Minibinder designs against a pentapeptide repeat-containing protein

The target is a pentapeptide repeat-containing protein from Cyanophyceae.

Target sequence: MKLTTLLTAAISMPIMLAAPAGAESSAHVRRLLETKECVGCDLSGAKLRGADLREANLQRANLRGADLRGAKLGGANLYVADLECARLNKAELGGAVLRFANLRNAKLESADLNGANLRFADLRGANLEKANLSDADLMMAELDFAKFKGAIVQGAMGLSH

Starting binder sequence: MSKFDKEEMKEMLKNMTEEEFTKKFAEMLRENKGNLEYEDKLYEFMEEQYEKYGYDDEPVDLDGNEDVKDLDPDLEAKLRIMLKLMRAVQK

Backbone model:
């Protein structure tokens, strides 16, 4: 036990260093996956590709640089969440609450944001190419340098480009 | 406990220049750093101001059309100042 604990600690710092920042967040990832509740959690760099996070409560969560490609986030509460540089390609975010969320430089290519609430969200530099923004609410969102080529914007509010 | 004062915020939005507002609001954020209840009240306040002044509330005409006006530029600028400063403090 003690020797294994020491080796685990030493090995947890090795070149598996491609391991995401937020190694201390592994408990938070388990909590999120088991309970769908992780308010204010540190999930930075978390590997959540394809995760079922429908209606999860992720208010104020730190998801900077997290891998959420193909994640199911329909109806999730991401109020004030930090998703800067997160990978959300093809994520399902229909009806998600993203009010005041930080999505700076997030990768949202082909994401489904149908009916998502993005009021006051920071989308500067985000890649929304081919995203489904139908009926999304982007009023007061920061959109500078965001990419929208091929996005579906029917019924979206707050897009002036 | 939060010292959020909605009427003070309304007076600042109404009566200050952008420069005055920026300086005063930055001071208020420093005094309340780390106070999540205060931050949540600020977010609620910003949404309330947006909803209250974000549209020219006119009846839908008989054809079902509704004119939606842009947010007052002065209010929008100050709400964006609030967002910018709040994000800076959170880093």
């Amino acid at each position: 036990m003690k020797l294994t604990t020491l080796l685990t600690a030493a090995i947890s710092m090795p070149i598996m260093l491609a391991a995401p920042a937020g190694a201390e967040s592994s408990a938070h990832v388990r909590r999120l996956l088991e309970t769908k509740e992780c308010v204010g959690c540190d999930l930075s760099g978390a590997k959540l590709r394809g995760a079922d996070l429908r209606e999860a409560n992720l208010q104020r969560a730190n998801l900077r640089g997290a891998d959420l490609r193909g994640a199911k986030l329909g109806g999730a509460n991401l109020y004030v969440a930090d998703l800067e540089c997160a990978r959300l390609n093809k994520a399902e975010l229909g009806g998600a609450v993203l009010r005041f969320a930080n999505l700076r430089n997030a990768k949202l290519e082909s994401a489904d944001l149908n009916g998502a609430n993005l009021r006051f969200a920071d989308l500067r530099g985000a890649n929304l190419e081919k995203a489904n923004l139908s009926d999304a609410d982007l009023m007061m969102a920061e959109l500078d340098f965001a990419k929208f080529k091929g996005a579906i914007v029917q019924g979206a509010m707050g897009l002036s480009h | 406990m939060s010292k959020f004062d909605k009427e003070e915020m309304k007076e600042m939005l109404k009566n200050m220049t952008e420069e005055e507002f920026t300086k005063k609001f930055a001071e208020m954020l420093r005094e309340n750093k780390g106070n999540l209840e205060y931050e949540d009240k600020l977010y609620e306040f910003m949404e309330e101001q947006y909803e209250k002044y974000g549209y020219d509330d006119e009846p839908v005409d008989l054809d079902g059309n509704e004119d939606v006006k842009d947010l007052d530029p002065d209010l929008e600028a100050k709400l964006r100042i609030m967002l910018k400063l709040m994000r800076a403090v959170q880093k």

All structures and binding outcomes here are computed predictions for each variant, not measurements.

1. M46F/A77F alters the starting binder, which serves as the first reference. M46 in helix 3 rests on target F100, while A77 in helix 4 has no steady target contact. Per the model, the pair probably lowers affinity sharply. No reliable bound arrangement emerges, so contacts cannot explain the loss, and neither change can be singled out.

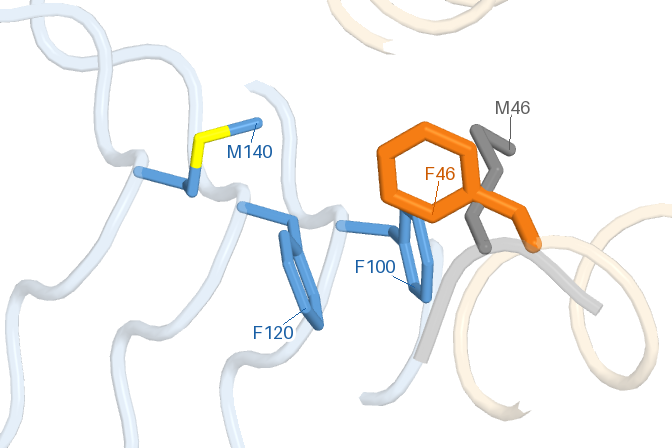
M46F near target F100, F120 and M140, with the old side chain in gray, the new one in orange and target residues in blue. In every panel, a dashed line is a polar contact in that particular model; a bond that most other predictions lack is treated as absent in the text.

2. Y50F/K78A removes the hydroxyl from Y50, which lies against target R119, F120, M139 and M140, and shortens K78, which has no lasting target partner. This design is expected to surpass the reference in binding, and takes its place. F50 keeps the same neighbours, but the binder shifts. Its Y55 reaches target M140, and its D74 and E76 form salt bridges with target R104 and R124, respectively. Binder Y43 leaves target Y79, and binder E76 and R80 leave target M140. A less polar ring may suit the methionines, though K78A could also contribute.

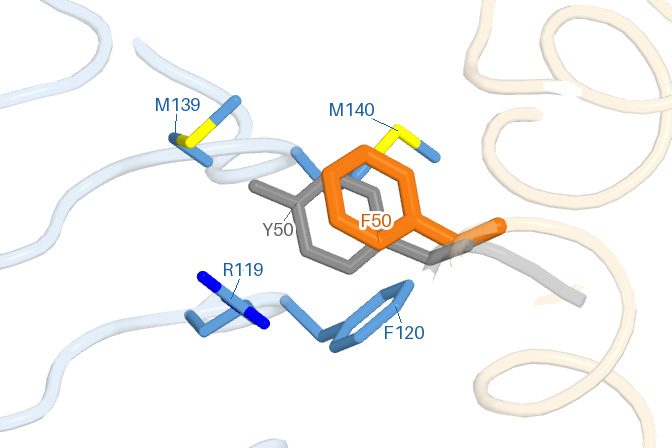
Y50F beside target R119, F120, M139 and M140.

3. Y43W enlarges a helix 3 ring that sits on target V80 and F100. The predicted effect on binding, judged against the reference, is a large reduction. W43 touches the same residues, so the contacts leave the loss unexplained. The bulkier indole may fit this surface poorly.

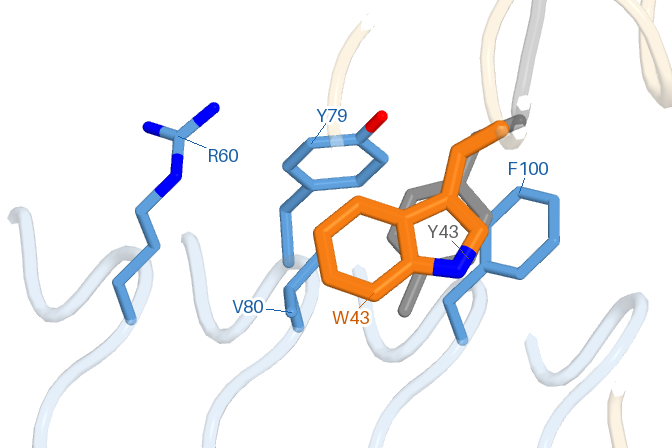
Y43W with target R60, Y79, V80 and F100.

4. E47R/I81V changes both helices. E47 in helix 3 forms a salt bridge with target R99 and leans on target F100 and F120, while I81 in helix 4 touches those rings and target M140. The prediction makes this pair a heavy loser for binding, with no dependable placement on the target. Arginine probably repels target R99, and the shorter valine may also give up hydrophobic packing.

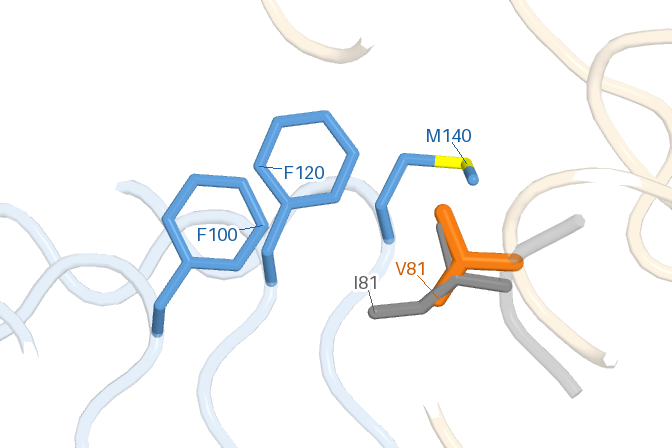
I81V near target F100, F120 and M140.

5. M46F/R80Y puts rings in place of M46, which contacts target F100, and helix 4 residue R80, which lies against target E142 and near the like charge of target R124. Our model suggests that the pair severely hinders recognition of the target. The bound arrangement is too uncertain to read. M46F is shared with design 1, which casts suspicion on a rigid ring there without isolating it.

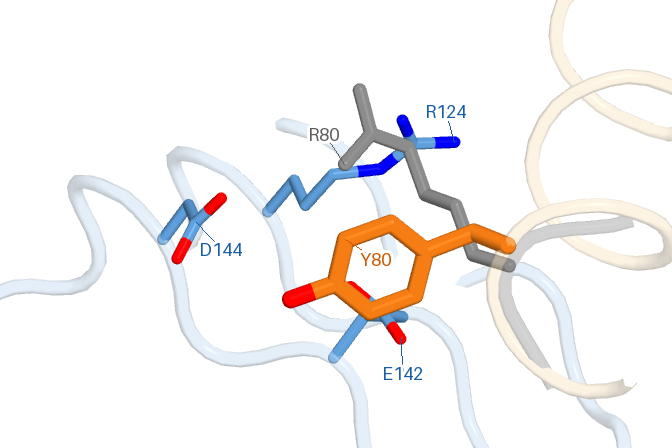
R80Y, overlaid on the reference's pose, with target R124, E142 and D144.

6. A77F, now alone, replaces an alanine that only grazes target D122 and R124. Per the model, it probably boosts affinity, and this design becomes the reference. F77 spreads over target F120, A121, D122 and E142, plausibly filling space that alanine leaves empty. The loss in design 1 may therefore stem from M46F or from the binder's earlier pose.

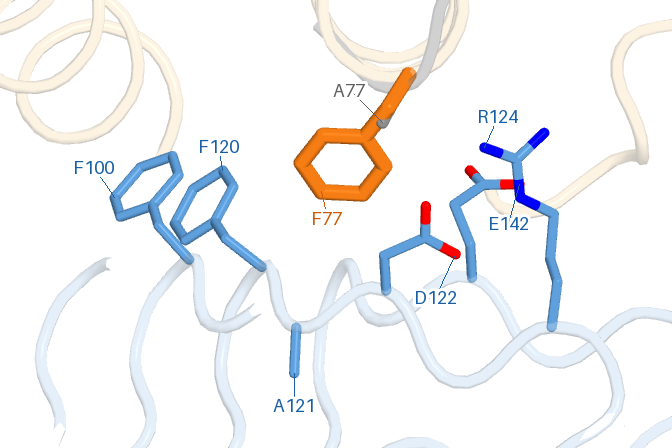
A77F among target F120, A121, D122, R124 and E142.

7. F50H puts a smaller, polar ring where helix 3 meets target R119, F120, M139 and M140. The variant is expected to fall short of the reference in binding. H50 hydrogen-bonds to target R119 and retains its other neighbours, while target F120 gains binder M46 and loses binder F77. The hydrogen bond apparently does not repay the loss of nonpolar surface.

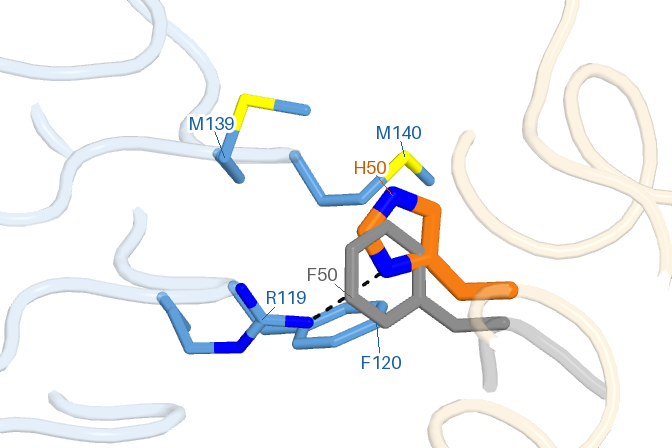
F50H against target R119, F120, M139 and M140.

8. F77Y adds a hydroxyl to the ring covering target F120, A121, D122 and E142. The computed effect on binding, relative to the reference, is a reduction. Y77 hydrogen-bonds to the backbone of target F120 but loses target A121. Accommodating the hydroxyl may displace the ring, or stripping water from it may cost more than the bond returns.

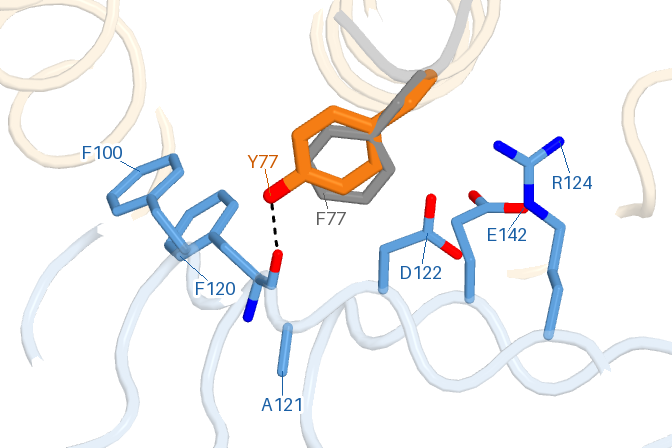
F77Y beside target F120, A121, D122 and E142.

9. L36M/E47I changes L36 in helix 3, which just brushes target R60, and E47, which pairs with target R99 and touches target F100 and F120. This design is a predicted loser for binding. M36 settles against target R60, but I47 keeps only target F100. Binder E51 also loses its salt bridge to target R119, and binder F77 leaves target F120. Lost charge pairing is a likely cause, although the changes are not separated.

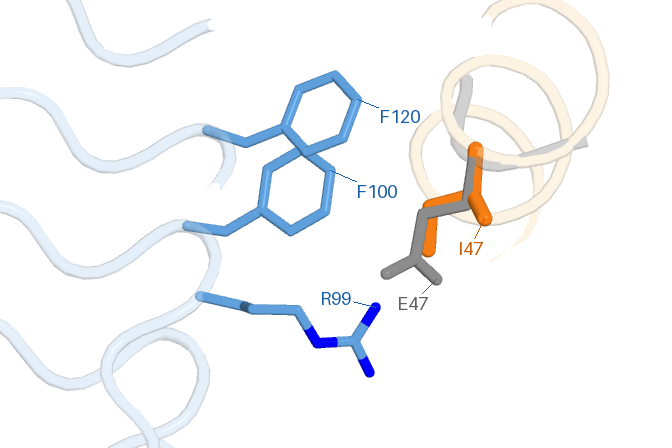
E47I with target R99, F100 and F120.

10. M46A/F77N shrinks M46, which rests on target F100, and F77, which spans target F120, A121, D122 and E142. Our model suggests that the pair hinders recognition. A46 scarcely reaches target F120 and N77 retains only target D122, although binder I81 picks up target F100. Reduced packing at either position could account for the result.

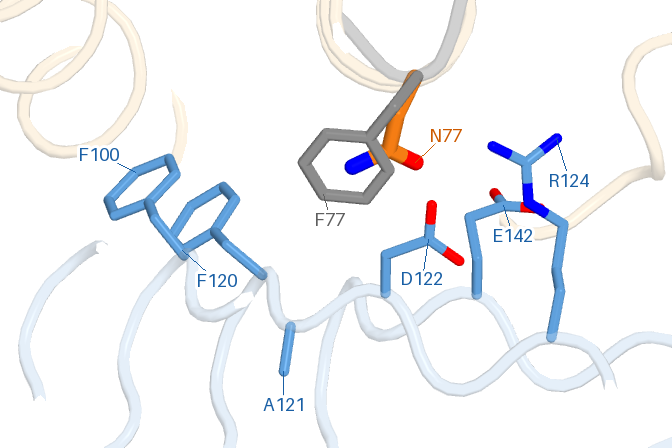
F77N near target F100, F120, A121, D122 and E142.

11. E39Q/L75Q neutralizes E39 in helix 3, a salt-bridge partner of target R60, and replaces L75 in helix 4, which makes no regular target contact. Per the model, the pair probably raises affinity, and both changes enter the reference. Q39 holds target R60 by a hydrogen bond, Q75 stays off the interface, and binder R80 gains a salt bridge to target D144. A neutral amide seems sufficient at position 39, but the gain could come from either change.

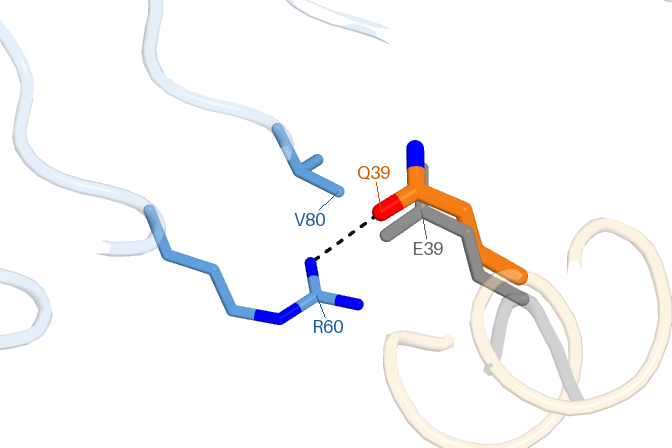
E39Q next to target R60 and V80.

12. E47V/F50R replaces E47, the partner of target R99, and F50, the ring against target R119, F120, M139 and M140. The variant is expected to fall far short of the reference in binding. V47 still touches target F100 and F120 but cannot form the salt bridge. R50 loses target M139 and brings positive charge close to target R119, whose bridge to binder E51 disappears. Both changes plausibly spoil the match to these target arginines.

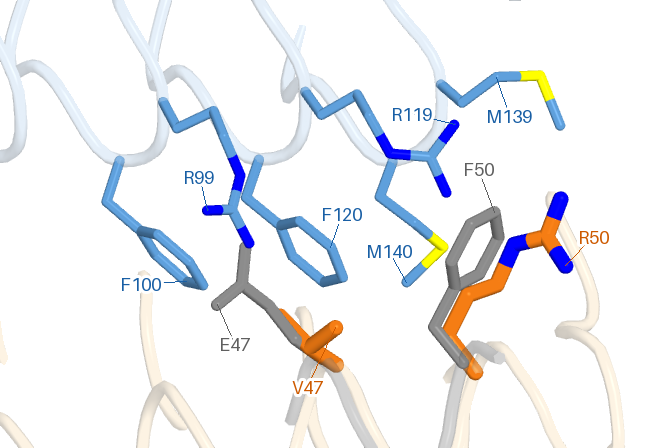
E47V/F50R with target R99, F100, R119, F120, M139 and M140.

13. Y43W returns on the current reference, where Y43 still lies on target V80 and F100. The modelled effect on binding is a reduction. W43 again keeps both partners, so the contacts offer no explanation. Together with design 3, this suggests that tyrosine's size or hydroxyl suits the site better in both backgrounds.

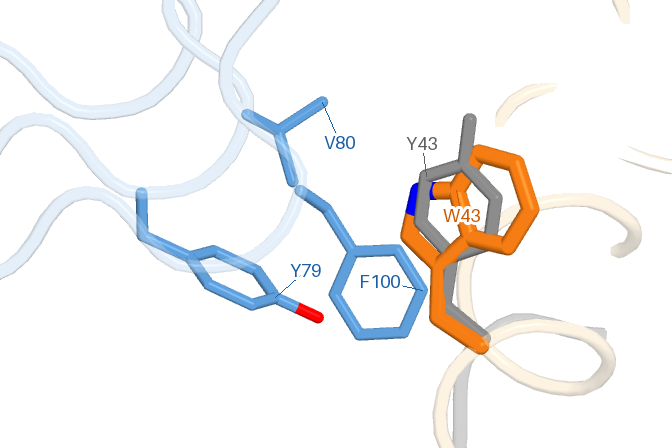
Y43W beside target Y79, V80 and F100.

14. E47L/R80Y removes the charges of E47, paired with target R99, and R80, which pairs with target D144, touches target E142 and sits near target R124. The model marks this design as a loser for binding by a wide margin. It finds no trustworthy pose, so the new contacts are unknown. Neither replacement can form a salt bridge, which may be the reason.

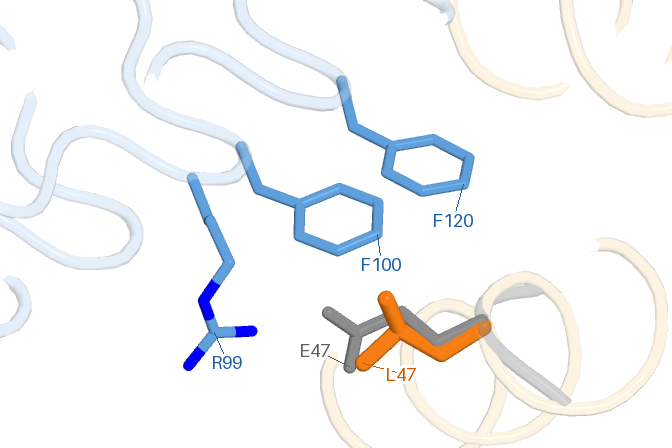
E47L, overlaid on the reference's pose, with target R99, F100 and F120.

15. F50W/R80G enlarges the ring facing target R119, F120, M139 and M140, and removes the side chain reaching target E142 and D144. Our model suggests that this weakens recognition. W50 keeps the same neighbours, but G80 has no steady partner and binder E51 loses its bridge to target R119. The larger ring may disturb that pairing, while glycine gives up contacts and may loosen helix 4.

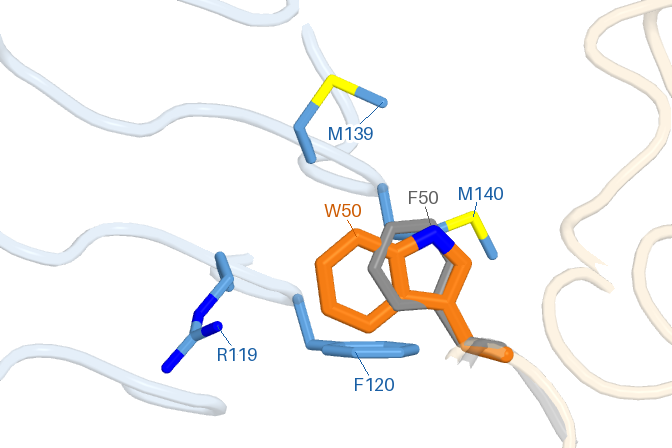
F50W among target R119, F120, M139 and M140.

16. F77K puts a flexible, positive side chain in place of a ring that now touches target F100, F120, A121, D122 and E142. Per the model, it probably lowers affinity. K77 hydrogen-bonds to the backbone of target F120 and touches target D122 and E142 without forming salt bridges. Binder R80 loses target E142 and D144, and binder K84 loses its bridge to target E142. Despite the nearby acids, the site seems to favor ring packing over added charge.

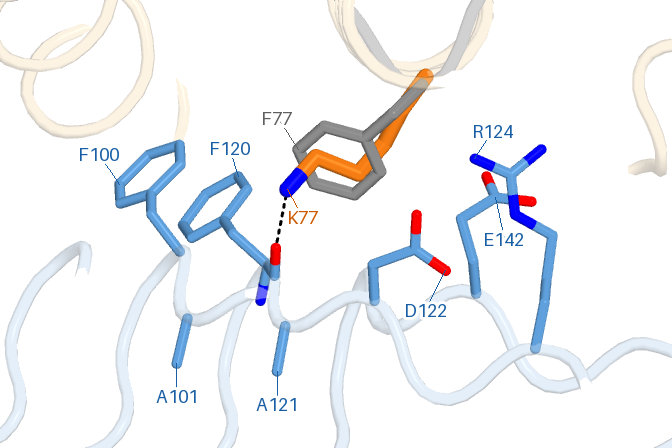
F77K with target F100, F120, A121, D122 and E142.

17. F50I/R80Q replaces the ring on target R119, F120, M139 and M140, along with the arginine at target E142 and D144. The variant is expected to bind far less well than the reference. I50 keeps only target F120 and M140, and Q80 merely skims target E142. Binder P73 loses target R104 and R124, and binder E76 loses its bridge to the latter, while binder L36 and D40 gain target R60 and Y79, respectively. The pair may weaken the hold of helix 4 while leaving the methionine patch less covered.

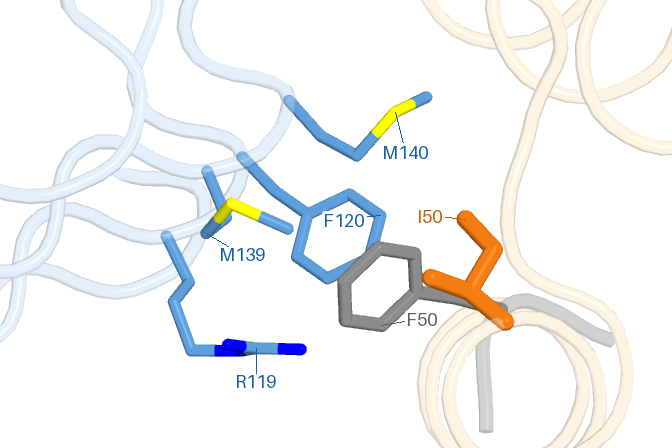
F50I near target R119, F120, M139 and M140.

18. R80Y, on its own, replaces the arginine that touches target E142, pairs with target D144 and lies near target R124. The predicted effect on binding, compared with the reference, is a reduction. Y80 retains only target E142. The salt bridge thus appears to be worth more than any relief from repulsion by target R124.

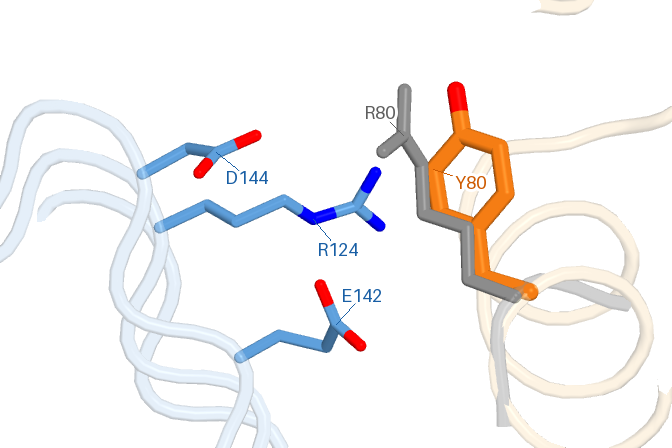
R80Y beside target R124, E142 and D144.

The best overall is design 11, which carries E39Q/Y50F/L75Q/A77F/K78A. It is predicted to bind far better than the starting binder, and its interface is modelled with confidence.

Final binder sequence: MSKFDKEEMKEMLKNMTEEEFTKKFAEMLRENKGNLEYQDKLYEFMEEQFEKYGYDDEPVDLDGNEDVKDLDPDQEFALRIMLKLMRAVQK

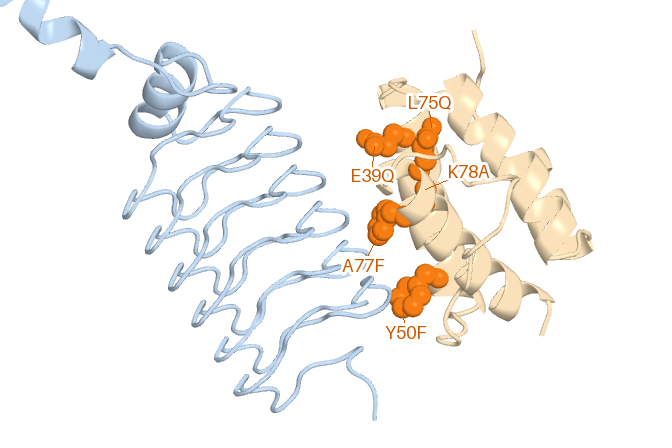
The final complex, with the target in pale blue, the binder in pale orange and side chains that differ from the start as orange spheres.

The predictions favor a binder whose helices 3 and 4 cover the nonpolar loop residues V80, F100, F120, M139 and M140 of the target. Phenylalanine is preferred at binder positions 50 and 77, with the only isolated gain at 77. Binder Y43, M46, Y55, I81 and L85 complete the packing.

Around this patch, the predictions favor complementary charges. Binder E47, E51, D74 and E76 pair with target R99, R119, R104 and R124, respectively, and binder R80 and K84 with target D144 and E142. Target R60 takes an acid at binder position 40 and accepts an amide at 39.

The changes to avoid, on these predictions, are tryptophan at binder position 43, histidine at 50, tyrosine or lysine at 77, and tyrosine at 80. Paired changes also argue, less directly, against replacing M46, removing the acid at 47, or making position 50 larger, nonaromatic or positive. At positions 50 and 77, a new hydrogen bond appears to be a poor trade for a well-seated phenyl ring.